# A nanobody at the strand face and tail of ClpS

A phenylalanine on a β-strand marked the site considered here on ClpS, the ATP-dependent Clp protease adapter protein from Pseudobdellovibrionaceae. Around it lay small, mostly nonpolar strand residues, a helix and an acid-rich C-terminal tail. The binder was a nanobody of 125 residues. All structures and outcomes below came from computation, and no affinity was measured.

The target sequence, possibly a single domain of the protein, was: MTRTGIETEDQIQEQTTKPKMFVVFVHNDPVTPRGFVVEVLTRYFQKNAEQATQIMMTAHTQGMGAVGVYTLEIAETRSSIANQYAREQGFPLHFSVQEEDQK

The starting nanobody was: QVQLQESGGGLVQAGGSLRLSCAASGRTSSINAIGWFRQAPGKEREFVAAIRLSSGSTKYVDSVKGRFTISRDNSKNTVYLEMNSLKPEDTAVYYCGALNLPVRSLTNIGYYSYWGQGTQVTVSS

Computed backbone of the complex, before any changes:
């Protein structure tokens, strides 16, 4: 009789919840130049010029724009790096992370 | 990128019907869902109905269930909102939005990246 016969890796994995997904938002502000927003989206979120411009314009017109959907680790890492870069360049540009709605 | 054009709004008496259209053009292959939202004077824009273009699955706000039907044109980038049994409280500017993110929710306005100019619907009592 082995203790492993009661709990297996498959049973443990079946009991865990599926990974949550997170949306990164970029927030509008009155200081940050539009071109810098496009640069950050291109550089840190792998957006092409058309995608980055649309996200920037959505943030400008709606107050915030959805950047993409990621796992928590990726969302937090990319947002943290982008926020740090913005601060280093002297801008208040802000990226936030929110768990996606399930409904 | 993606452009959206609403049409079909107007003035109608309570109990009447209207059909709104949302025509999408540009890079429409990236659109995952089309949603209708409405904004009454002095209120925030609220979710009305949406359709996921891959599956055809739909969502409705409770207040319009049984009265409104969202649908899409076959092989075309046009989405319709058929509004029946209209009430004065349905009076609003109706906007269509396009969702191009791989998200499960169709009802979160913050997930929609492209918007039309809006079309006025006025329901007189």
């Amino acid at each position: 009789m082995t203790r492993t016969g009661i709990e297996t890796e498959d049973q443990i994995q079946e009991q865990t919840t599926k990974p949550k997904m997170f949306v990164v938002f970029v927030h509008n502000d009155p200081v940050t130049p539009r071109g810098f927003v496009v640069e950050v989206l291109t550089r840190y979120f792998q957006k092409n010029a058309e995608q980055a411009t649309q996200i920037m314009m959505t943030a400008h017109t709606q107050g915030m724009g959805a950047v993409g959907v990621y796992t928590l680790e990726i969302a937090e890492t990319r947002s943290s790096i982008a926020n740090q870069y913005a601060r280093e360049q002297g801008f208040p540009l802000h990226f936030s992370v929110q768990e996606e709605d399930q409904k | 990128q993606v452009q959206l054009q609403e049409s079909g709004g107007g003035l109608v008496q309570a109990g009447g019907s209207l059909r709104l259209s949302c025509a999408a053009s540009g890079r429409t292959s990236s659109i995952n869902a089309i949603g209708w939202f409405r904004q009454a004077p002095g209120k925030e824009r609220e979710f009305v109905a949406a359709i996921r273009l891959s599956s055809g699955s739909t969502k409705y706000v409770d207040s319009v269930k049984g009265r409104f039907t969202i649908s899409r044109d076959n092989s075309k980038n046009t989405v319709y909102l058929e509004m029946n049994s209209l009430k004065p409280e349905d009076t609003a500017v109706y906007y269509c939005g396009a969702l191009n993110l791989p998200v499960r929710s169709l009802t979160n306005i913050g997930y929609y990246s492209y918007w039309g100019q809006g079309t006025q619907v006025t329901v007189s009592s």

Residues are numbered sequentially along each chain, without an antibody numbering scheme. The starting nanobody met the target mainly through CDR3. Its L101 and P102 rested on target V69, Y111 lay against target V23 and F25, and S113 and Y114 met the helix. Binder R104, S105 and N108 engaged the tail, with R104 forming a salt bridge to target E100. Outside CDR3, binder R27 paired with target E50.

A script chose the changes. Each mutant was made from the running best, initially the starting design, and compared with it.

## Between the strand face and the tail

The first mutant carried Y111K. The binder's tyrosine had lain against target V23, F25 and E100 while hydrogen bonding to the backbone of target D101. The change was predicted to impair binding severely, and the nanobody could no longer be placed reliably. Lysine might seem suited to an acidic tail, but its flexible, charged side chain was probably a poor substitute for a ring spread over nonpolar residues.

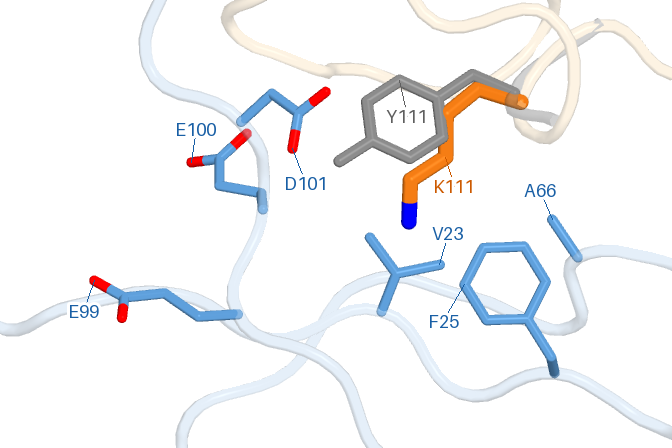
Binder Y111K, overlaid on the earlier pose, near target V23, F25, E100 and D101, with the old side chain in gray, the new one in orange and target residues in blue. Dashes in these pictures mark polar contacts in a single prediction; the text follows the consensus of the predictions, so the two can differ.

N108Y replaced a binder asparagine that had both touched and hydrogen bonded to target D101. It was predicted to be harmful. The tyrosine reached target F25 but did not keep the bond to D101, and binder R104 lost its hydrogen bond to target Q102. The new aromatic contact apparently did not repay the loss of polar contacts with the tail.

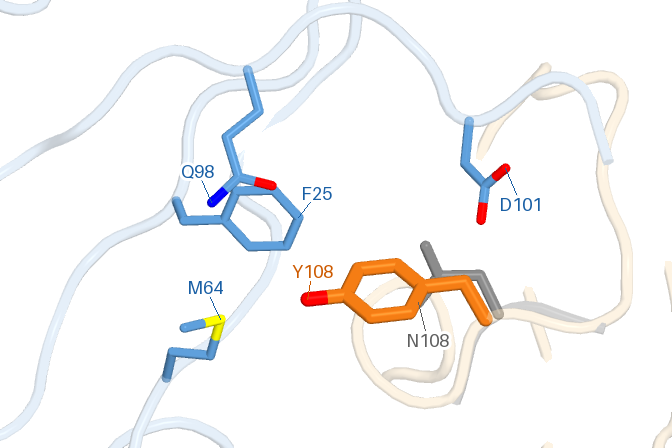
Binder N108Y with target F25, M64, Q98 and D101.

## The helix and the neighboring strand

At the helix, binder S113 had hydrogen bonded through its backbone to target Q54 and T58. S113V was predicted to improve binding and became the running best. Valine kept those bonds and added side-chain contact with target Q54, I55 and A66, although the salt bridge between binder R27 and target E50 disappeared. A small hydrophobic group likely filled the space between helix and strand better than a hydroxyl, while the backbone went on doing the polar work.

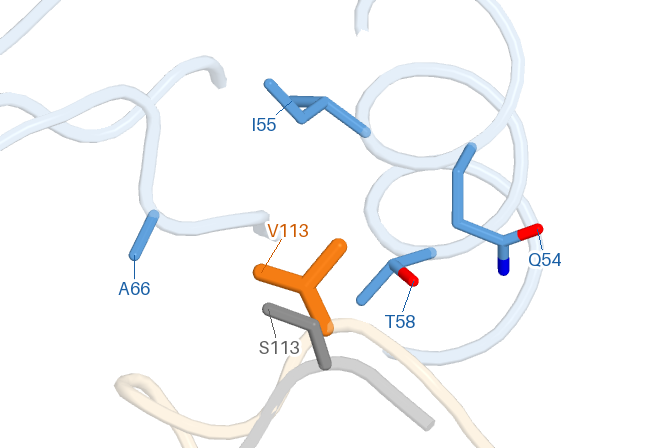
Binder S113V with target Q54, I55, T58 and A66.

L101V shortened the binder leucine that covered target G68 and V69. This mutant was predicted to impair binding greatly, and it yielded no dependable model of the complex. Glycine leaves a flat patch on a strand, and valine, which branches close to its backbone, may have lacked the reach to cover it.

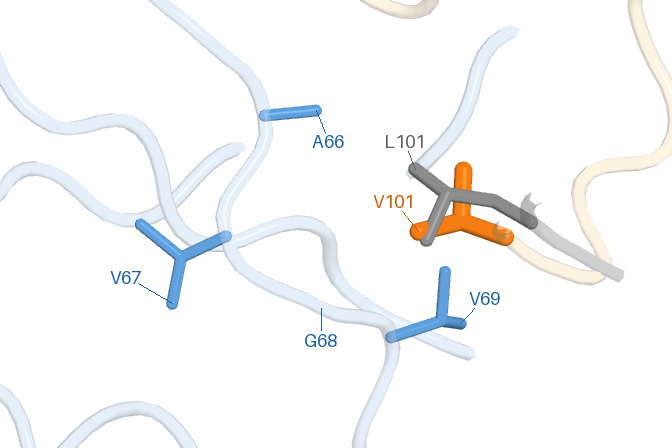
Binder L101V beside the target strand from A66 to V69.

The next mutant combined Y111V with Y114N. Binder Y111 had contacted target V23, F25 and the D101 backbone, while Y114 had leaned on target Q54. Together the changes were predicted to be very harmful, leaving the position of the nanobody uncertain. Both removed broad aromatic surfaces, and their separate costs could not be distinguished.

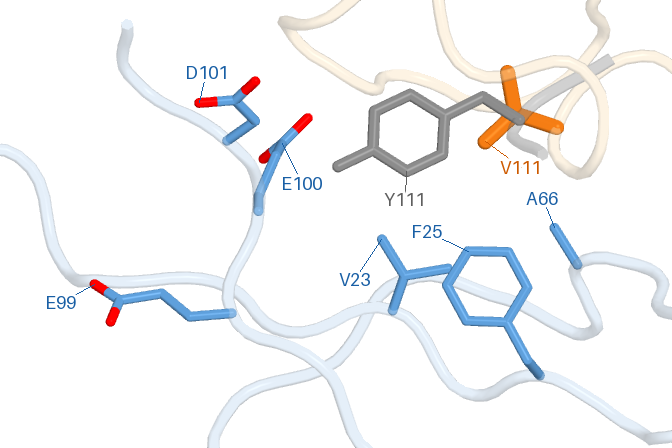
Binder Y111V with target V23, F25, A66, E100 and D101.

## Along CDR3 from strand to tail

Binder V103 had only grazed target V23, V69 and E100. V103N was predicted to impair binding severely, and no trustworthy pose emerged. Such light contacts did not explain so large an effect. The valine may have supported the shape of the loop, or a polar amide may have been unwelcome beside the target's valines.

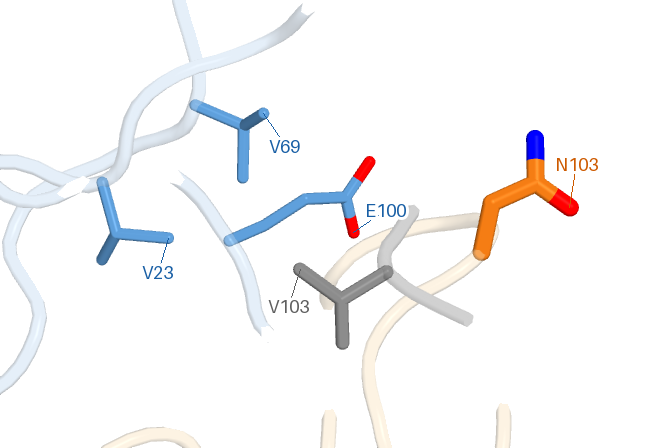
Binder V103N, overlaid on the earlier pose, near target V23, V69 and E100.

N100D placed a negative charge at a binder position that had made no consistent contact with the target. The change was predicted to be helpful, and this mutant became the running best. The aspartate made no lasting contact either. Binder V113 gained contact with target T58 and lost its backbone hydrogen bond to Q54, but these shifts offered no clear explanation. An indirect effect on the conformation of CDR3 was one possibility.

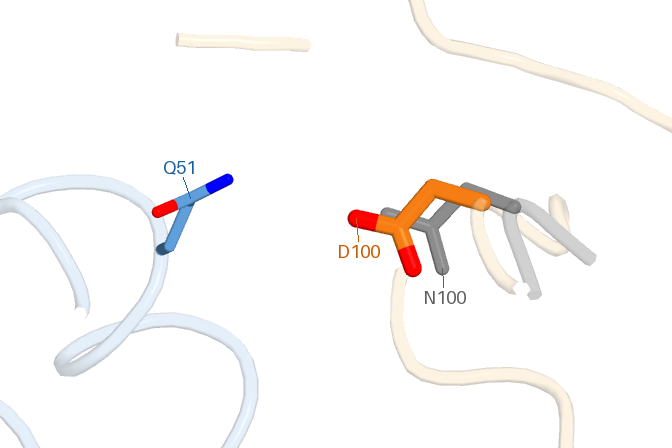
Binder N100D with target Q51.

Y111T exchanged the binder ring lying on target V23 and F25 for a short side chain that still bore a hydroxyl. It was predicted to be very harmful, and the complex could not be modelled with confidence. Threonine presumably could neither cover the nonpolar patch nor extend to the backbone of target D101. As with lysine, a side chain without the ring failed to stand in for tyrosine.

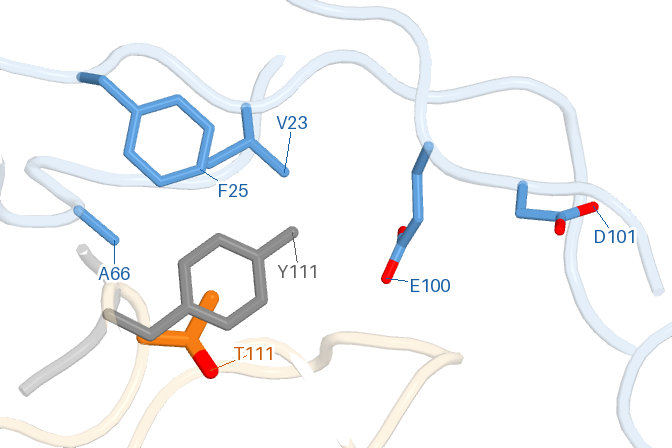
Binder Y111T with target V23, F25, A66, E100 and D101.

S105G and Y111F were made together. Binder S105 had touched target D101 and K103 and hydrogen bonded to the K103 backbone, while Y111 had linked target V23 and F25 to the D101 backbone. The pair was predicted to impair binding greatly, with no reliable placement of the nanobody. The ring survived, but both hydroxyls were gone and glycine could have loosened the loop. Polar anchoring to the tail may therefore have mattered, although phenylalanine was never assessed alone.

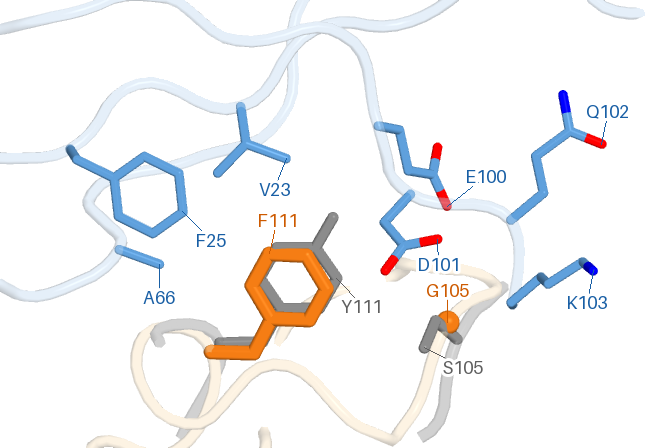
Binder Y111F and S105G with target V23, F25 and the tail from E100 to K103.

L101D put a carboxylate in place of the binder leucine over target G68 and V69. The mutant was predicted to be severely harmful and gave no credible bound arrangement. Aspartate is shorter than leucine and costly to strip of water, and this nonpolar patch probably offered it little in return.

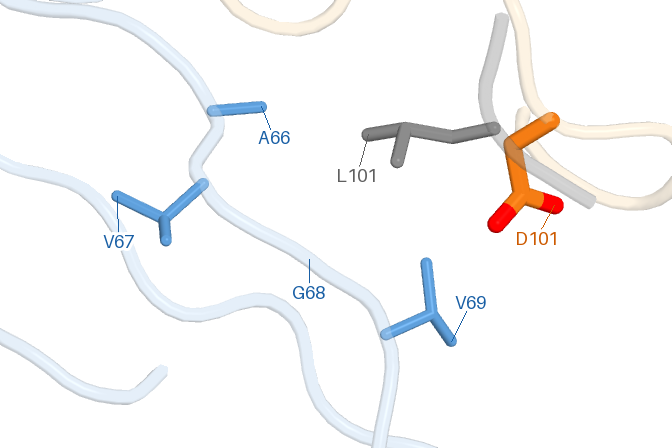
Binder L101D, overlaid on the earlier pose, beside target A66 to V69.

## The acidic tail

Binder N108 still hydrogen bonded to target D101 in the running best. N108I was predicted to impair binding. Isoleucine touched the aspartate but could not bond to it, and binder S105 lost its packing against target K103. Proximity alone seemed insufficient beside a charged residue that had previously had a polar partner.

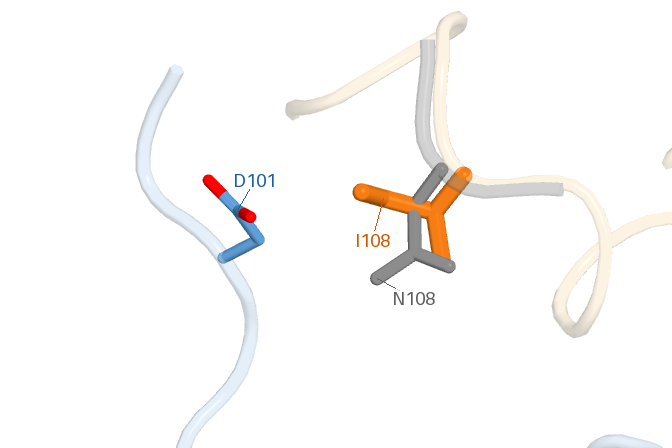
Binder N108I with target D101.

N108Y was then revisited, replacing the same bonding asparagine in a binder that now contained V113 and D100. This time it was predicted to be very harmful. The tyrosine only brushed target D101, without the F25 contact seen earlier. Binder Q1 gained a backbone hydrogen bond to target E50 and V103 settled against target E100, but these did not compensate. In both backgrounds, tyrosine was probably too long to reproduce the asparagine's hydrogen bond.

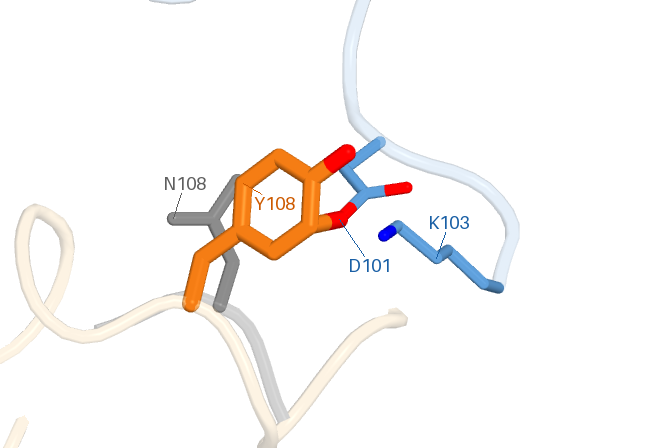
Binder N108Y with target D101 and K103.

## The loop over target V69

P102G removed the binder proline that had rested on target V69. It was predicted to impair binding greatly. Glycine made only marginal contact with target V69 and E100, and farther along the loop binder S105 lost its packing against target K103 and N108 its bond to target D101. New contacts, from binder Q1 to target E50 and from Y111 to target D101, did not offset this. The spread of the losses suggested that proline held the loop in shape as well as supplying a nonpolar surface.

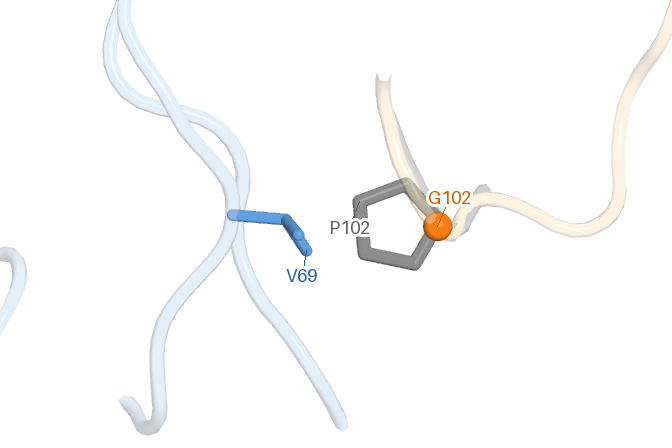
Binder P102G with target V69.

Another mutant paired V103I with N108L, altering the binder valine that skimmed target V23, V69 and E100 and the asparagine bonded to target D101. The combination was predicted to be very harmful. Isoleucine sat more fully on target V69 and binder L101 reached target A66, but the new leucine scarcely met target Q102 and K103. The bond to D101 was gone, as were the R104 bond to Q102 and the S105 packing against K103. A weakened hold on the tail fitted the other results at position 108, though the effect of V103I remained unresolved.

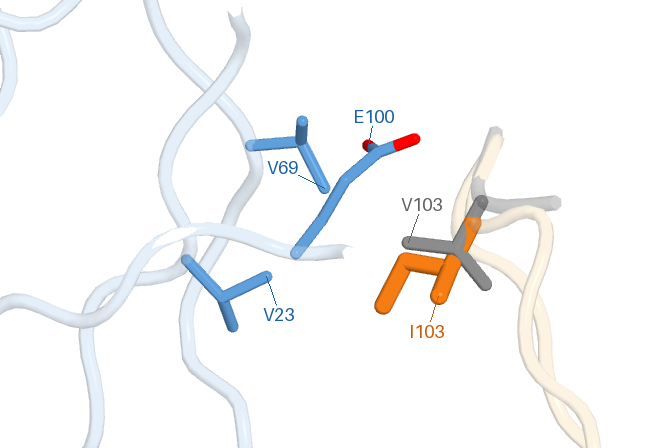
Binder V103I with target V23, V69 and E100.

## The helix and the strand from M64 to V69

Y112F and V113I were conservative changes beside the helix. Binder Y112 had made only glancing contact with target T58, whereas V113 had touched I55 and T58 and bonded to T58 through its backbone. The pair was predicted to be harmless, leaving binding about the same, and was not carried forward. Phenylalanine remained peripheral, and isoleucine kept the I55 contact and the backbone bond without packing against T58. This region appeared to tolerate modest variation that preserved those features.

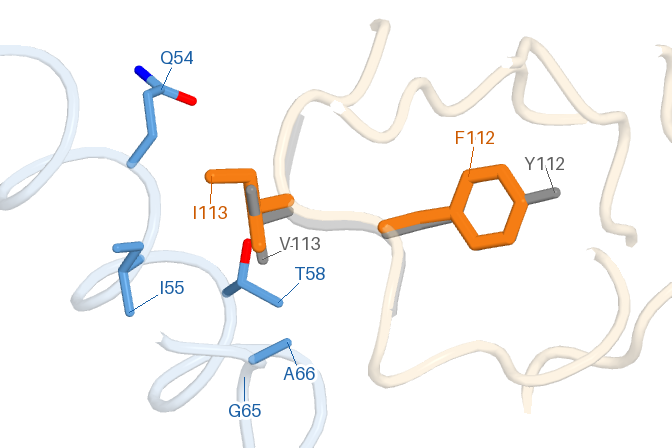
Binder V113I and Y112F with target Q54, I55, T58, G65 and A66.

L101F enlarged the binder side chain covering target G68 and V69. A large impairment of binding was predicted. The ring extended to target A66 and binder V103 gained contact with V69, but the backbone-to-backbone hydrogen bond between binder G110 and target A66 was lost. The extra bulk may have pushed the loop off the strand. Taken with the valine and aspartate mutants, this suggested that position 101 required a particular size and shape as well as hydrophobicity.

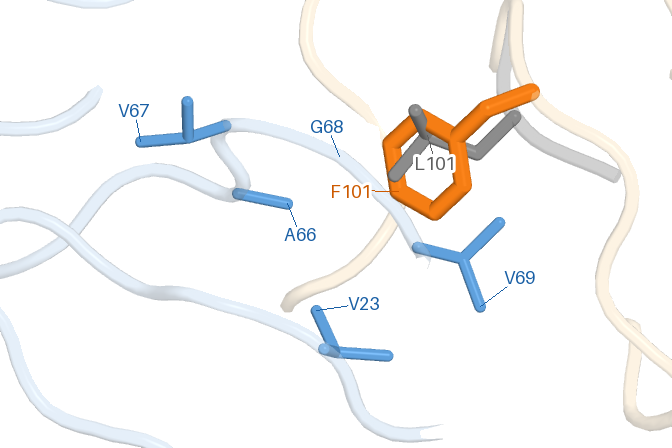
Binder L101F with target V23 and A66 to V69.

G110N and Y111R changed adjacent binder residues: the glycine whose backbone bonded to target A66, and the tyrosine spanning target V23, F25 and the D101 backbone. They were predicted to be severely harmful, and no well-defined complex resulted. Loss of the tyrosine could have sufficed, given the lysine and threonine mutants, so little could be concluded about asparagine at 110.

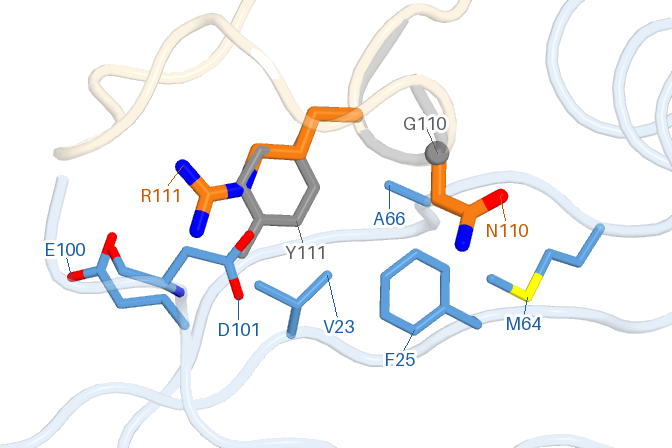
Binder Y111R and G110N, overlaid on the earlier pose, with target V23, F25, M64, A66, E100 and D101.

N32K and G110H combined a change in CDR1, where the binder's asparagine had no persistent target contact, with replacement of the glycine bonded to target A66. This mutant was predicted to improve binding and became the running best. Histidine kept the backbone bond to A66, nestled against target F25, Q62 and M64, and added a hydrogen bond to the M64 backbone. K32 made no stable contact with the target. A ring able both to pack and to hydrogen bond plausibly suited this mixed surface, but neither change was tested alone, and an indirect contribution from the lysine could not be excluded.

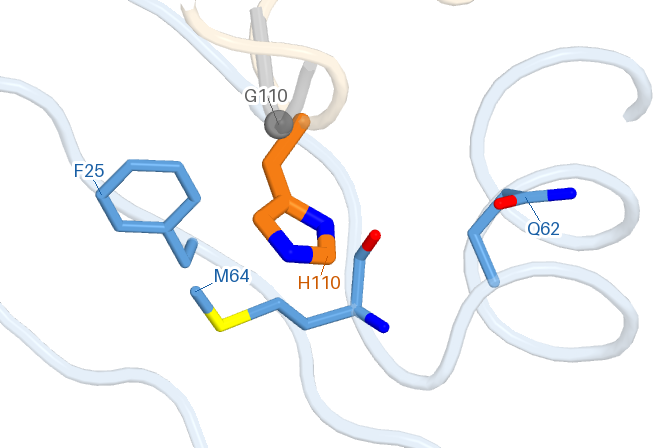
Binder G110H with target F25, Q62 and M64.

## The resulting complex

The best design overall carried N32K, N100D, G110H and S113V. It was predicted to bind far better than the starting nanobody, and its interface was modelled with confidence.

Its sequence was: QVQLQESGGGLVQAGGSLRLSCAASGRTSSIKAIGWFRQAPGKEREFVAAIRLSSGSTKYVDSVKGRFTISRDNSKNTVYLEMNSLKPEDTAVYYCGALDLPVRSLTNIHYYVYWGQGTQVTVSS

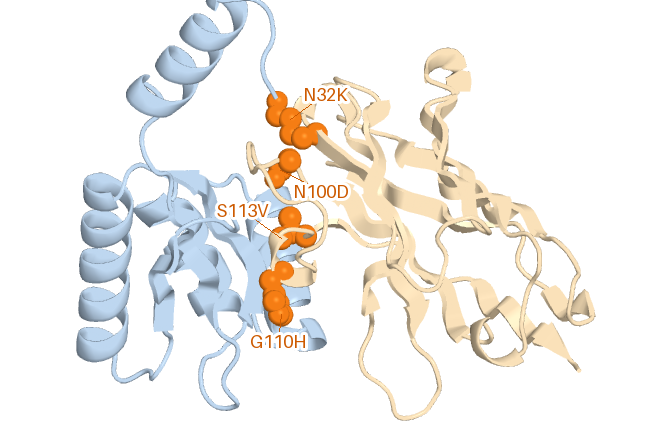
The whole final complex, with the target in pale blue, the binder in pale orange and the side chains that differ from the start as orange spheres.

## What this surface asks of a binder

On the strand face, the predictions favored tyrosine at binder position 111, covering target V23 and F25 while bonding to the tail backbone. They favored leucine at 101 and proline at 102 over target G68 and V69, with valine retained at 103. Histidine at 110, introduced together with K32, extended the interface toward target Q62 and M64 while preserving the backbone bond to A66.

At the helix, they favored a compact hydrophobic residue at binder 113 against target I55, with its backbone bonded to T58. Aspartate at binder 100 was preferred to asparagine, for reasons the contacts did not reveal. At the tail, they favored a short polar residue, asparagine, at binder 108 to partner target D101. The best design also kept S105 against the tail and R104 paired with target E100, though neither was varied alone. Like charges remained close between binder R104 and target K18, and between binder K59 and target K103, at an untested cost.

The predictions argued against short or charged replacements for binder Y111, shorter, bulkier or acidic residues at 101, glycine at 102, asparagine at 103, and hydrophobic or aromatic residues at 108. Added packing tended to be favorable where the hydrogen bonds to the target's strand and tail survived, and unfavorable where it came at their expense.